# Reading an antibody interface with a DsbD domain protein

The target is a bacterial thiol:disulfide interchange protein DsbD N-terminal domain-containing protein.

Target sequence: MGRALALLAGCLLLSPTANADLADLLGDRPTILSPQQAFAPQLVAGADGRLQVQFRIAPGHYLYRDRLQLTDATGAPLQAELPPGDVYDDPEFGRVAVLRGDQNIHLPVPARPGAAIGLRYQGCAQDRLCYAPVSVQLQLPE

Starting antibody Fv, with VH and VL each numbered sequentially: VH: QITLKESGPTLVKPTQTLTLTCTFSGFSLSTTRVRVSWIRQPPGKALEWLALIYWSGDFFNNPSLKSRLTVTKDTSKNQVVLTMTNMDPVDTATYYCARAFKDGSFAYWGQGTLVTVSS VL: DIQMTQSPSSLSTSVGDRVTITCRASQGIYEDLAWYQQKPGKAPKLLIYEASSLESGVASRFSGSGSGTDFTFTISSLQPEDVATYFCQQILWSRSTFGQGTKLEIK

Here is the predicted structure of the unmutated complex.
Amino acid sequence: MGRALALLAGCLLLSPTANADLADLLGDRPTILSPQQAFAPQLVAGADGRLQVQFRIAPGHYLYRDRLQLTDATGAPLQAELPPGDVYDDPEFGRVAVLRGDQNIHLPVPARPGAAIGLRYQGCAQDRLCYAPVSVQLQLPE
Amino acid sequence: QITLKESGPTLVKPTQTLTLTCTFSGFSLSTTRVRVSWIRQPPGKALEWLALIYWSGDFFNNPSLKSRLTVTKDTSKNQVVLTMTNMDPVDTATYYCARAFKDGSFAYWGQGTLVTVSS
Amino acid sequence: DIQMTQSPSSLSTSVGDRVTITCRASQGIYEDLAWYQQKPGKAPKLLIYEASSLESGVASRFSGSGSGTDFTFTISSLQPEDVATYFCQQILWSRSTFGQGTKLEIK
Repeated sequence: MGRALALLAGCLLLSPTANADLADLLGDRPTILSPQQAFAPQLVAGADGRLQVQFRIAPGHYLYRDRLQLTDATGAPLQAELPPGDVYDDPEFGRVAVLRGDQNIHLPVPARPGAAIGLRYQGCAQDRLCYAPVSVQLQLPE
Repeated sequence: QITLKESGPTLVKPTQTLTLTCTFSGFSLSTTRVRVSWIRQPPGKALEWLALIYWSGDFFNNPSLKSRLTVTKDTSKNQVVLTMTNMDPVDTATYYCARAFKDGSFAYWGQGTLVTVSS
Repeated sequence: DIQMTQSPSSLSTSVGDRVTITCRASQGIYEDLAWYQQKPGKAPKLLIYEASSLESGVASRFSGSGSGTDFTFTISSLQPEDVATYFCQQILWSRSTFGQGTKLEIK
């Protein structure tokens, strides 16, 4: 233990593996993702020629299905076809539908160059924290 | 009925460490996933947010005070604890704990406790 | 860090008057804003959340509006019991910021 541990400790101080293990044990990992990183909403053109909002929901994160709000370029509400999601017993809202993983939200809006919509979404890092709602403007390329 | 109550010393000398406890009634930290903040108000002055702690133990401090503040929870005692080091007379204030709703607004506040820092 | 600037810092007006208080954020905060009433010696009381939603049990003469950076709090007809200091609050998932407050008095 003494001589072998001292030599291993010296090597570990020079080794990237020893530093990575220590940081993980101290609870510096994983970094809490921002809402933009955790949910990554993106506006795309669907094969049917209409707009879709894509979410790439990071592992260990979920969105509230029924708190999604979409608006057109003038700020008027859009009616989206939401996936059903799964019922989850959420610490903030109780039993609610949540979305996980990759999700496509279909909109009744033509996918023209420069098309823009407003999006408000809210979700959680499961067992860590729940984010405040986020509003963004999404736009297709010109 | 949900209530919050701050407790701790009312007089602290400069350089000492302040420890304040927020005790909850009407719900349990072991079964309710809450967000709790500490907020202070110097006499006659504005509210200043100090810290936020989530049920997970993740917490965030006011950047201007970051090195001085520690917030912890003790679920067995149904408490959240604020520790603030190196107290100074300018830290004289009423200290509140408050429970955030899901939108982050504070609907439940303790009555506050005045902490005076003087030699 | 986001700064919240309230205007005016104090206001004196008559019973029955319409009161307007504004709050300006240093950068866009969408609708993530709350309004509080605080009477001397008391903790703040939540009045408005999500910029415009009235808290349960709060009188309908209180209202809020705005989004982005500019927010307005209104008392449609001032009552004697409305004498207090009013605060806005910006909410973020990792911090919060209060406005400096507006002291409301009766002439």

All structures and binding effects here are computed rather than measured, and may be mistaken.

## CDR-H2 at target R128

What does VH S56N do to the starting design, our first baseline? Predicted binding is reduced. The serine rests against target R128 and hydrogen bonds to its backbone. Asparagine may be too large for that close approach, though the variant has no reliable pose to confirm it.

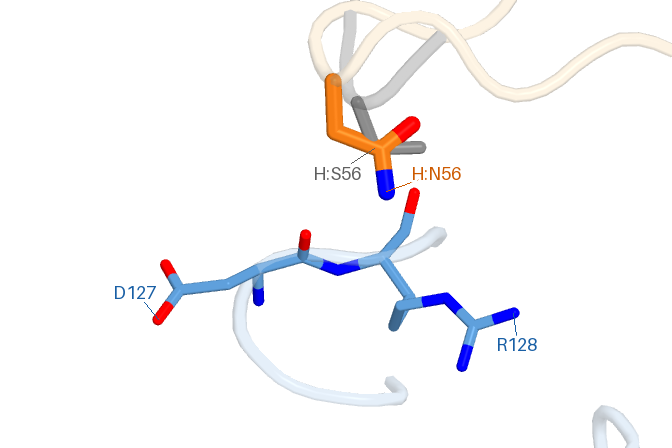
VH S56N near target D127 and R128, with the old side chain gray, the new one orange and target residues blue. Throughout, dashed lines are the polar contacts of just the one model drawn; the text goes by what most predictions agree on, which may be fewer bonds.

## The light chain at target R120

How does VL D32N/E50Y fare? It comes out behind in the prediction, with no dependable placement on the target. In the baseline, D32 of CDR-L1 forms a salt bridge with target R120, while E50 of CDR-L2 has no steady contact. Losing negative charge near the arginine is a plausible cause, but neither replacement is tested alone.

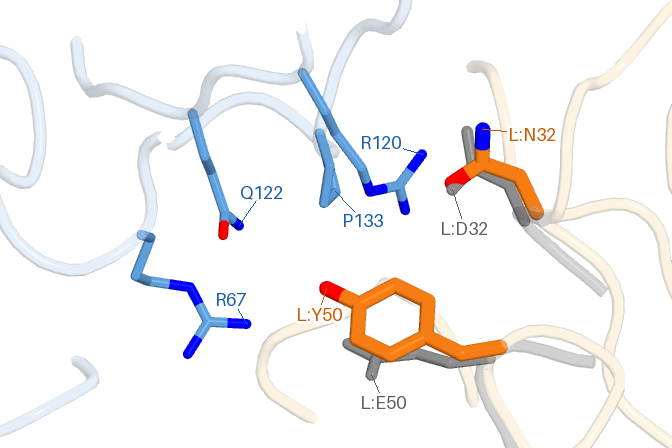
VL D32N/E50Y with target R67, R120, Q122 and P133.

## The heavy-chain loops around target L129 and E92

What follows from VH Y54W/W55I, at neighboring positions in CDR-H2? The modelled interface deteriorates. VH Y54 lies against target L129, and VH W55 only grazes target D127 and R128. Enlarging one ring and removing the other may spoil the local fit, but the new pose is too uncertain to tell.

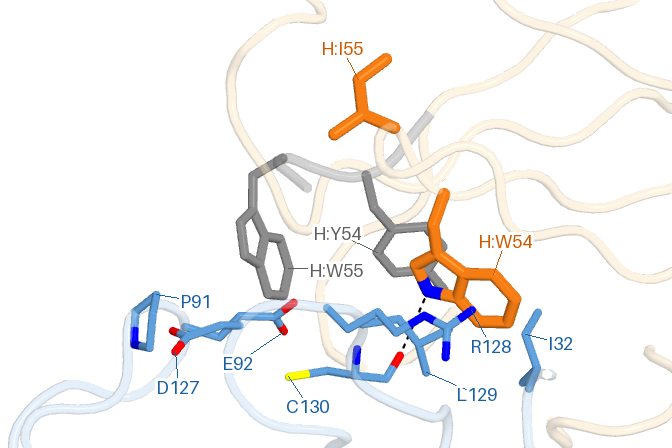
VH Y54W/W55I among target residues including D127, R128, L129 and C130.

What about VH K102W in CDR-H3? Predicted affinity is higher, and this design becomes the baseline. The lysine touches target E92 and F93. Tryptophan keeps those contacts, reaches target R67 and P133, and makes a backbone hydrogen bond to target Q122. A broad ring seems to suit this surface better than a flexible, charged chain, even with a glutamate nearby.

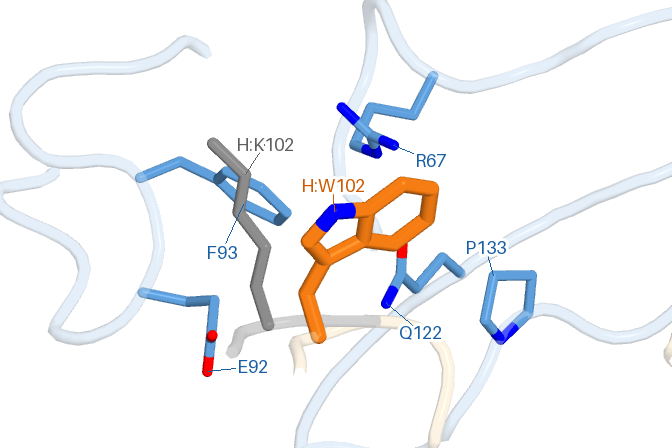
VH K102W with target R67, E92, F93, Q122 and P133.

How does the new baseline respond to VH R35M in CDR-H1? Predicted binding is greatly reduced. The arginine forms a salt bridge with target E92, and the methionine variant cannot be placed with confidence. Methionine is also long and flexible but carries no charge, which suggests that the ion pair is what matters.

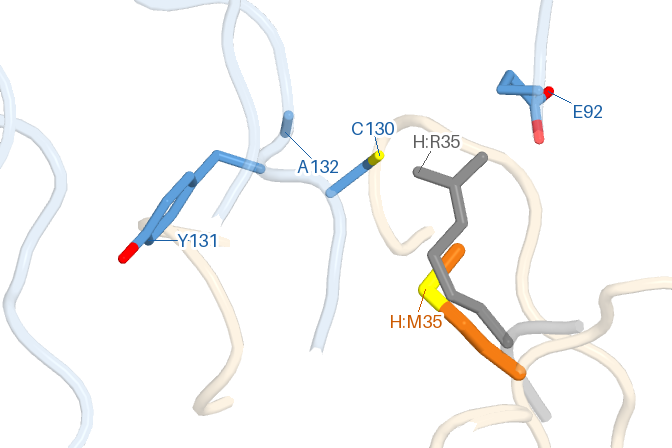
VH R35M beside target E92, C130, Y131 and A132.

Back in CDR-H2, where does VH Y54I/W55I land? Far behind in the prediction, without a trustworthy pose. In this baseline VH W55 sits against target R128, L129 and C130, while VH Y54 still meets L129. Isoleucines are hydrophobic too, but their compact, branched shape probably cannot stand in for flat rings.

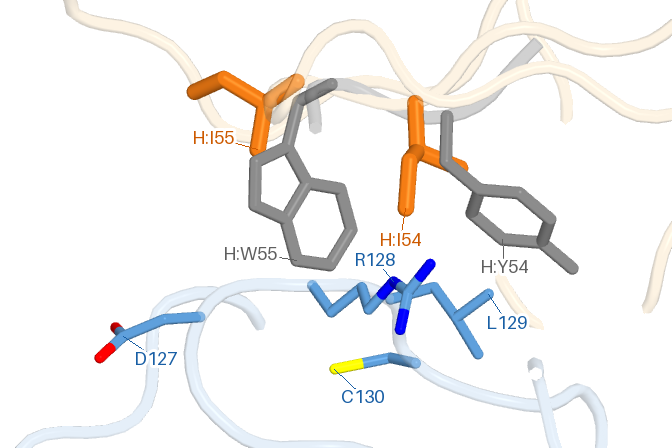
VH Y54I/W55I with target D127, R128, L129 and C130.

And VH Y54I alone? Predicted affinity is again much lower, and the pose is again uncertain. With VH W55 left intact, replacing the tyrosine that meets target L129 is enough for a large loss. What W55I does by itself remains unknown.

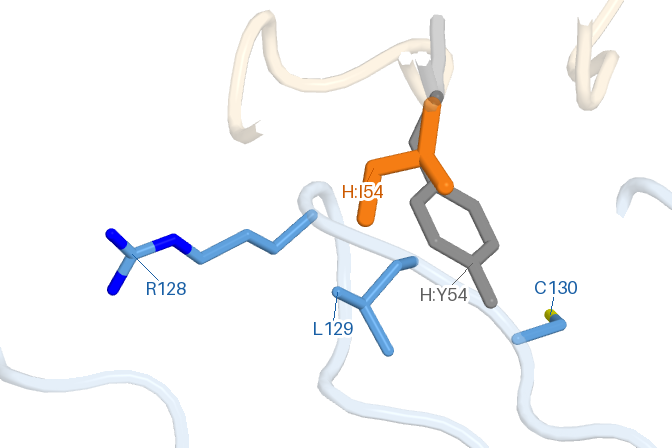
VH Y54I next to target R128, L129 and C130.

## Positions in CDR-H1 and CDR-L3

What happens with VH V34F/VL R95F? The modelled interface improves, and both replacements join the baseline. Neither position holds a steady target contact before or after. The pose shifts, and VH W102 loses its contact with target E92. These contacts do not explain the gain, and neither phenylalanine can be credited separately.

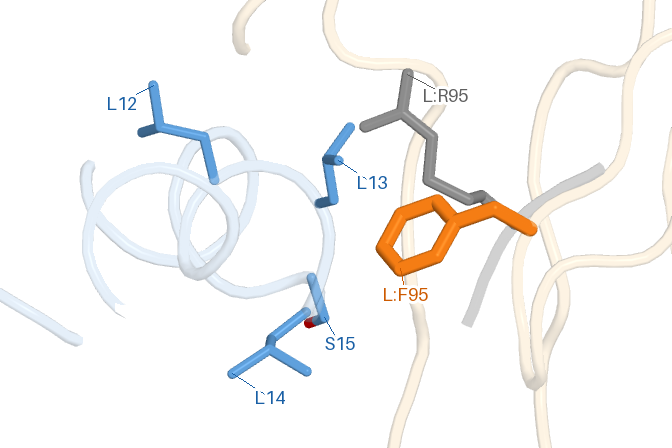
VL R95F with target L12, L13, L14 and S15.

## CDR-H2 and the surrounding loops

What is the effect of a charged residue at position 54, VH Y54K? Predicted binding drops sharply, and no convincing pose emerges. Lysine removes the ring from target L129 and may bring positive charge close to target R128. Because neutral isoleucine also does badly here, loss of the tyrosine's fit is the simpler explanation.

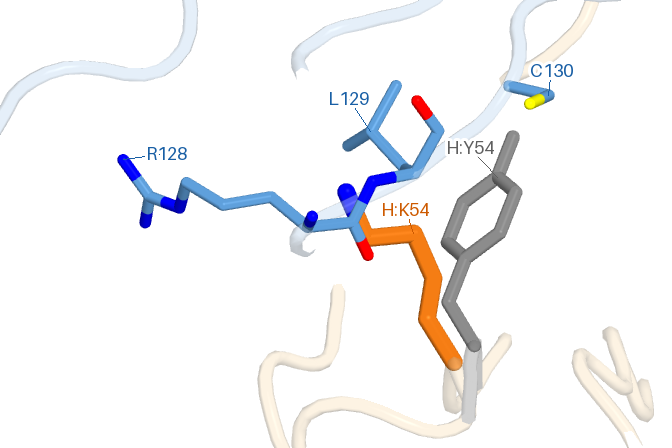
VH Y54K beside target R128, L129 and C130.

How does VH F59S/VL L92D, spanning CDR-H2 and CDR-L3, compare? It comes out far ahead in the prediction and becomes the baseline. VH F59 touches target N19, whereas the serine has no steady partner, nor does VL position 92 in either form.

The pose moves, however. VL Y30 gains a hydrogen bond to the backbone of target Q137, VL E31 settles against target R120 in a salt bridge, and VH F60 leaves target I32. The benefit may therefore be indirect, through better seating of CDR-L1, and could stem from either replacement or both.

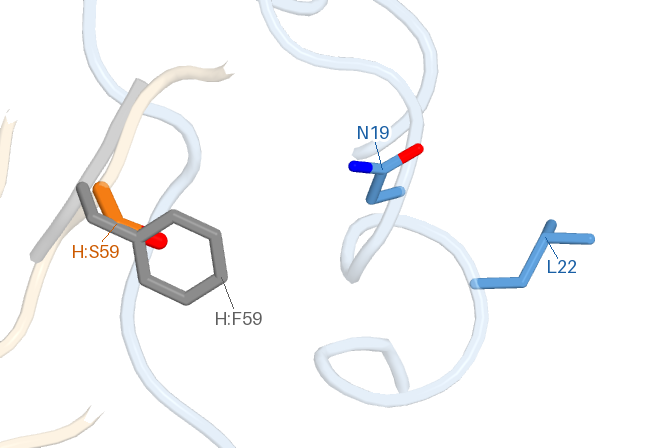
VH F59S with target N19 and L22.

What comes of replacing two aspartates in VH D58R/D103L? The modelled interface deteriorates severely, leaving no reliable pose. VH D58 forms salt bridges with target R29 and R128 and touches I32, so an arginine there would probably be repelled. VH D103, in CDR-H3, only brushes target A132 and P133. Position 58 is the likelier cause, although this design does not isolate it.

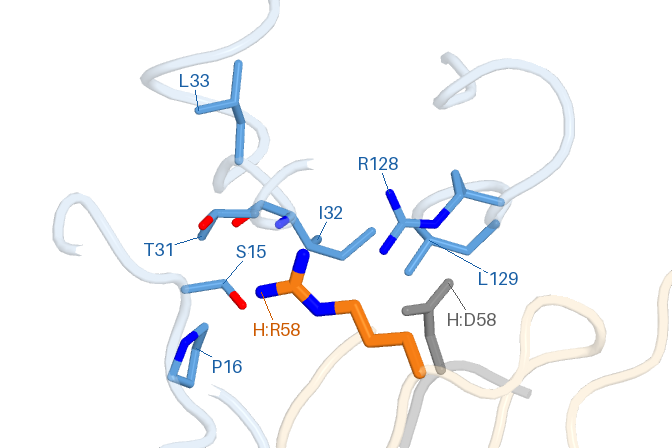
VH D58R among target residues including I32, L33, R128 and L129.

## CDR-L1 together with the heavy-chain loops

Where does VH S59A/VL Y30V leave predicted affinity? Lower than in the baseline. VH position 59 has no steady contact either way. VL Y30 lies along target S135 and V136 and hydrogen bonds to the Q137 backbone, and valine keeps none of this. VL E31 also trades its salt bridge with target R120 for contact with V134, while VL W93 picks up target L33. The missing tyrosine probably accounts for more than the alanine does.

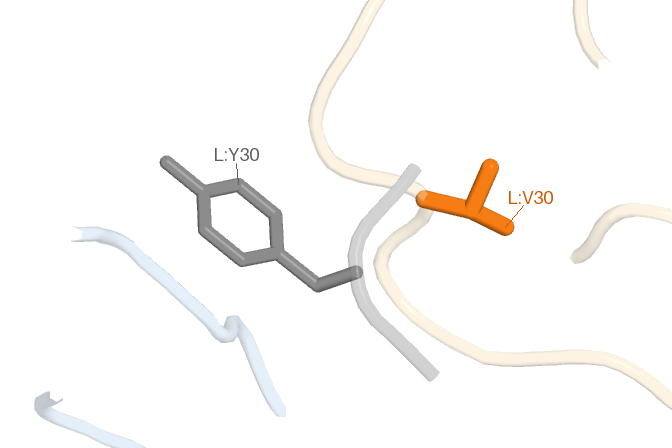
VL Y30V, with no target residue near enough to be drawn.

What does the charge reversal VH D103K bring? Predicted binding is reduced. Like the aspartate, the lysine just skims target A132 and P133. The contacts change elsewhere: VH W102 gains packing against target Q122, but VL E31 loses its packing and salt bridge with target R120. That loss may be the cost, though the local contacts do not show how it arises.

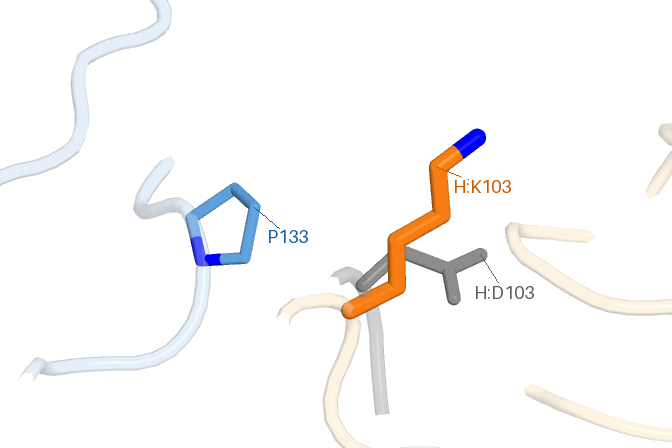
VH D103K near target P133.

How do neutral polar residues compare with acids in VH D58N/VL E31S? The design falls far behind in the prediction. VH N58 keeps the contact with target I32 but not the salt bridges to R29 and R128, and VL S31 lets go of target R120. VH W102 also loses target F93, and VL Y30 its bond to target Q137. New packing of VH F60 on target I32 and VL W93 on target L33 does not compensate. Charge pairing appears important, though each replacement's share is unknown.

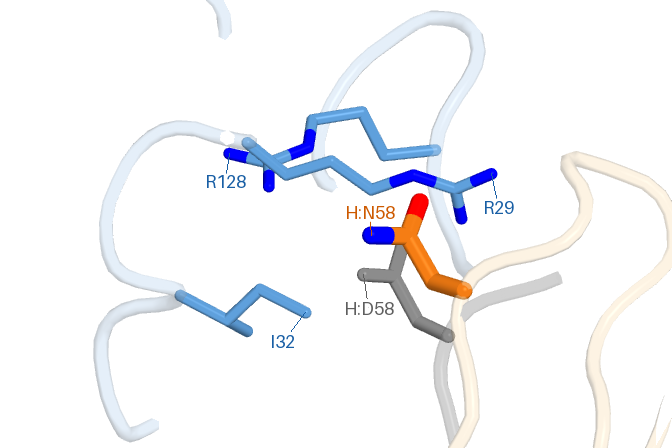
VH D58N with target R29, I32 and R128.

## The whole interface

The best design in the series carries VH V34F/F59S/K102W and VL L92D/R95F. Its predicted binding is much improved over the start, and its interface is modelled with confidence.

Its sequence: VH: QITLKESGPTLVKPTQTLTLTCTFSGFSLSTTRFRVSWIRQPPGKALEWLALIYWSGDSFNNPSLKSRLTVTKDTSKNQVVLTMTNMDPVDTATYYCARAFWDGSFAYWGQGTLVTVSS VL: DIQMTQSPSSLSTSVGDRVTITCRASQGIYEDLAWYQQKPGKAPKLLIYEASSLESGVASRFSGSGSGTDFTFTISSLQPEDVATYFCQQIDWSFSTFGQGTKLEIK

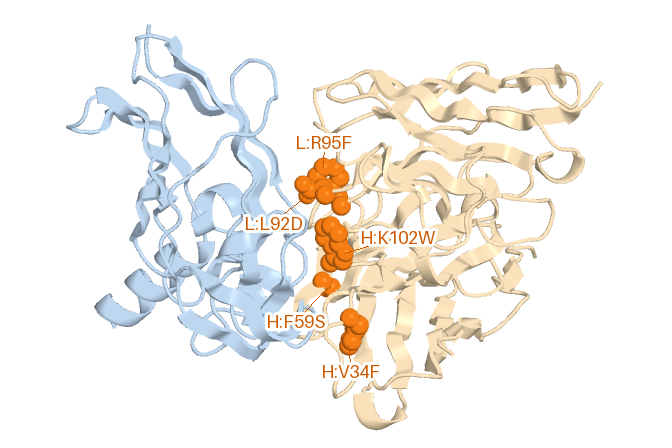
The final complex, with the target pale blue, the binder pale orange and side chains that differ from the start as orange spheres.

The predictions favor a binder that answers this target's charges. Acidic VH D58 faces target R29 and R128, and VL E31, D32 and E50 all pair with target R120. Conversely, VH R35 pairs with target E92, while VH R33 pairs with target D90 and hydrogen bonds to Y62 and Y88.

They also favor aromatic side chains for packing: VH Y54, W55 and F60 around target L129, VH W102 on target F93 and P133, VL Y30 along target S135 to Q137, and VL W93 on the patch that includes target I32, P35 and Y131. Small, polar VH S56 suits the backbone of target R128. The roles of VH R33, VH F60 and VL W93 rest on modelled contacts alone, since none is replaced.

The favored pairs VH V34F/VL R95F and VH F59S/VL L92D make no steady contacts and may act through the pose. The predictions argue against neutralizing or reversing the paired charges, putting isoleucine or lysine at VH 54, and placing asparagine at VH 56 or lysine at VH 103.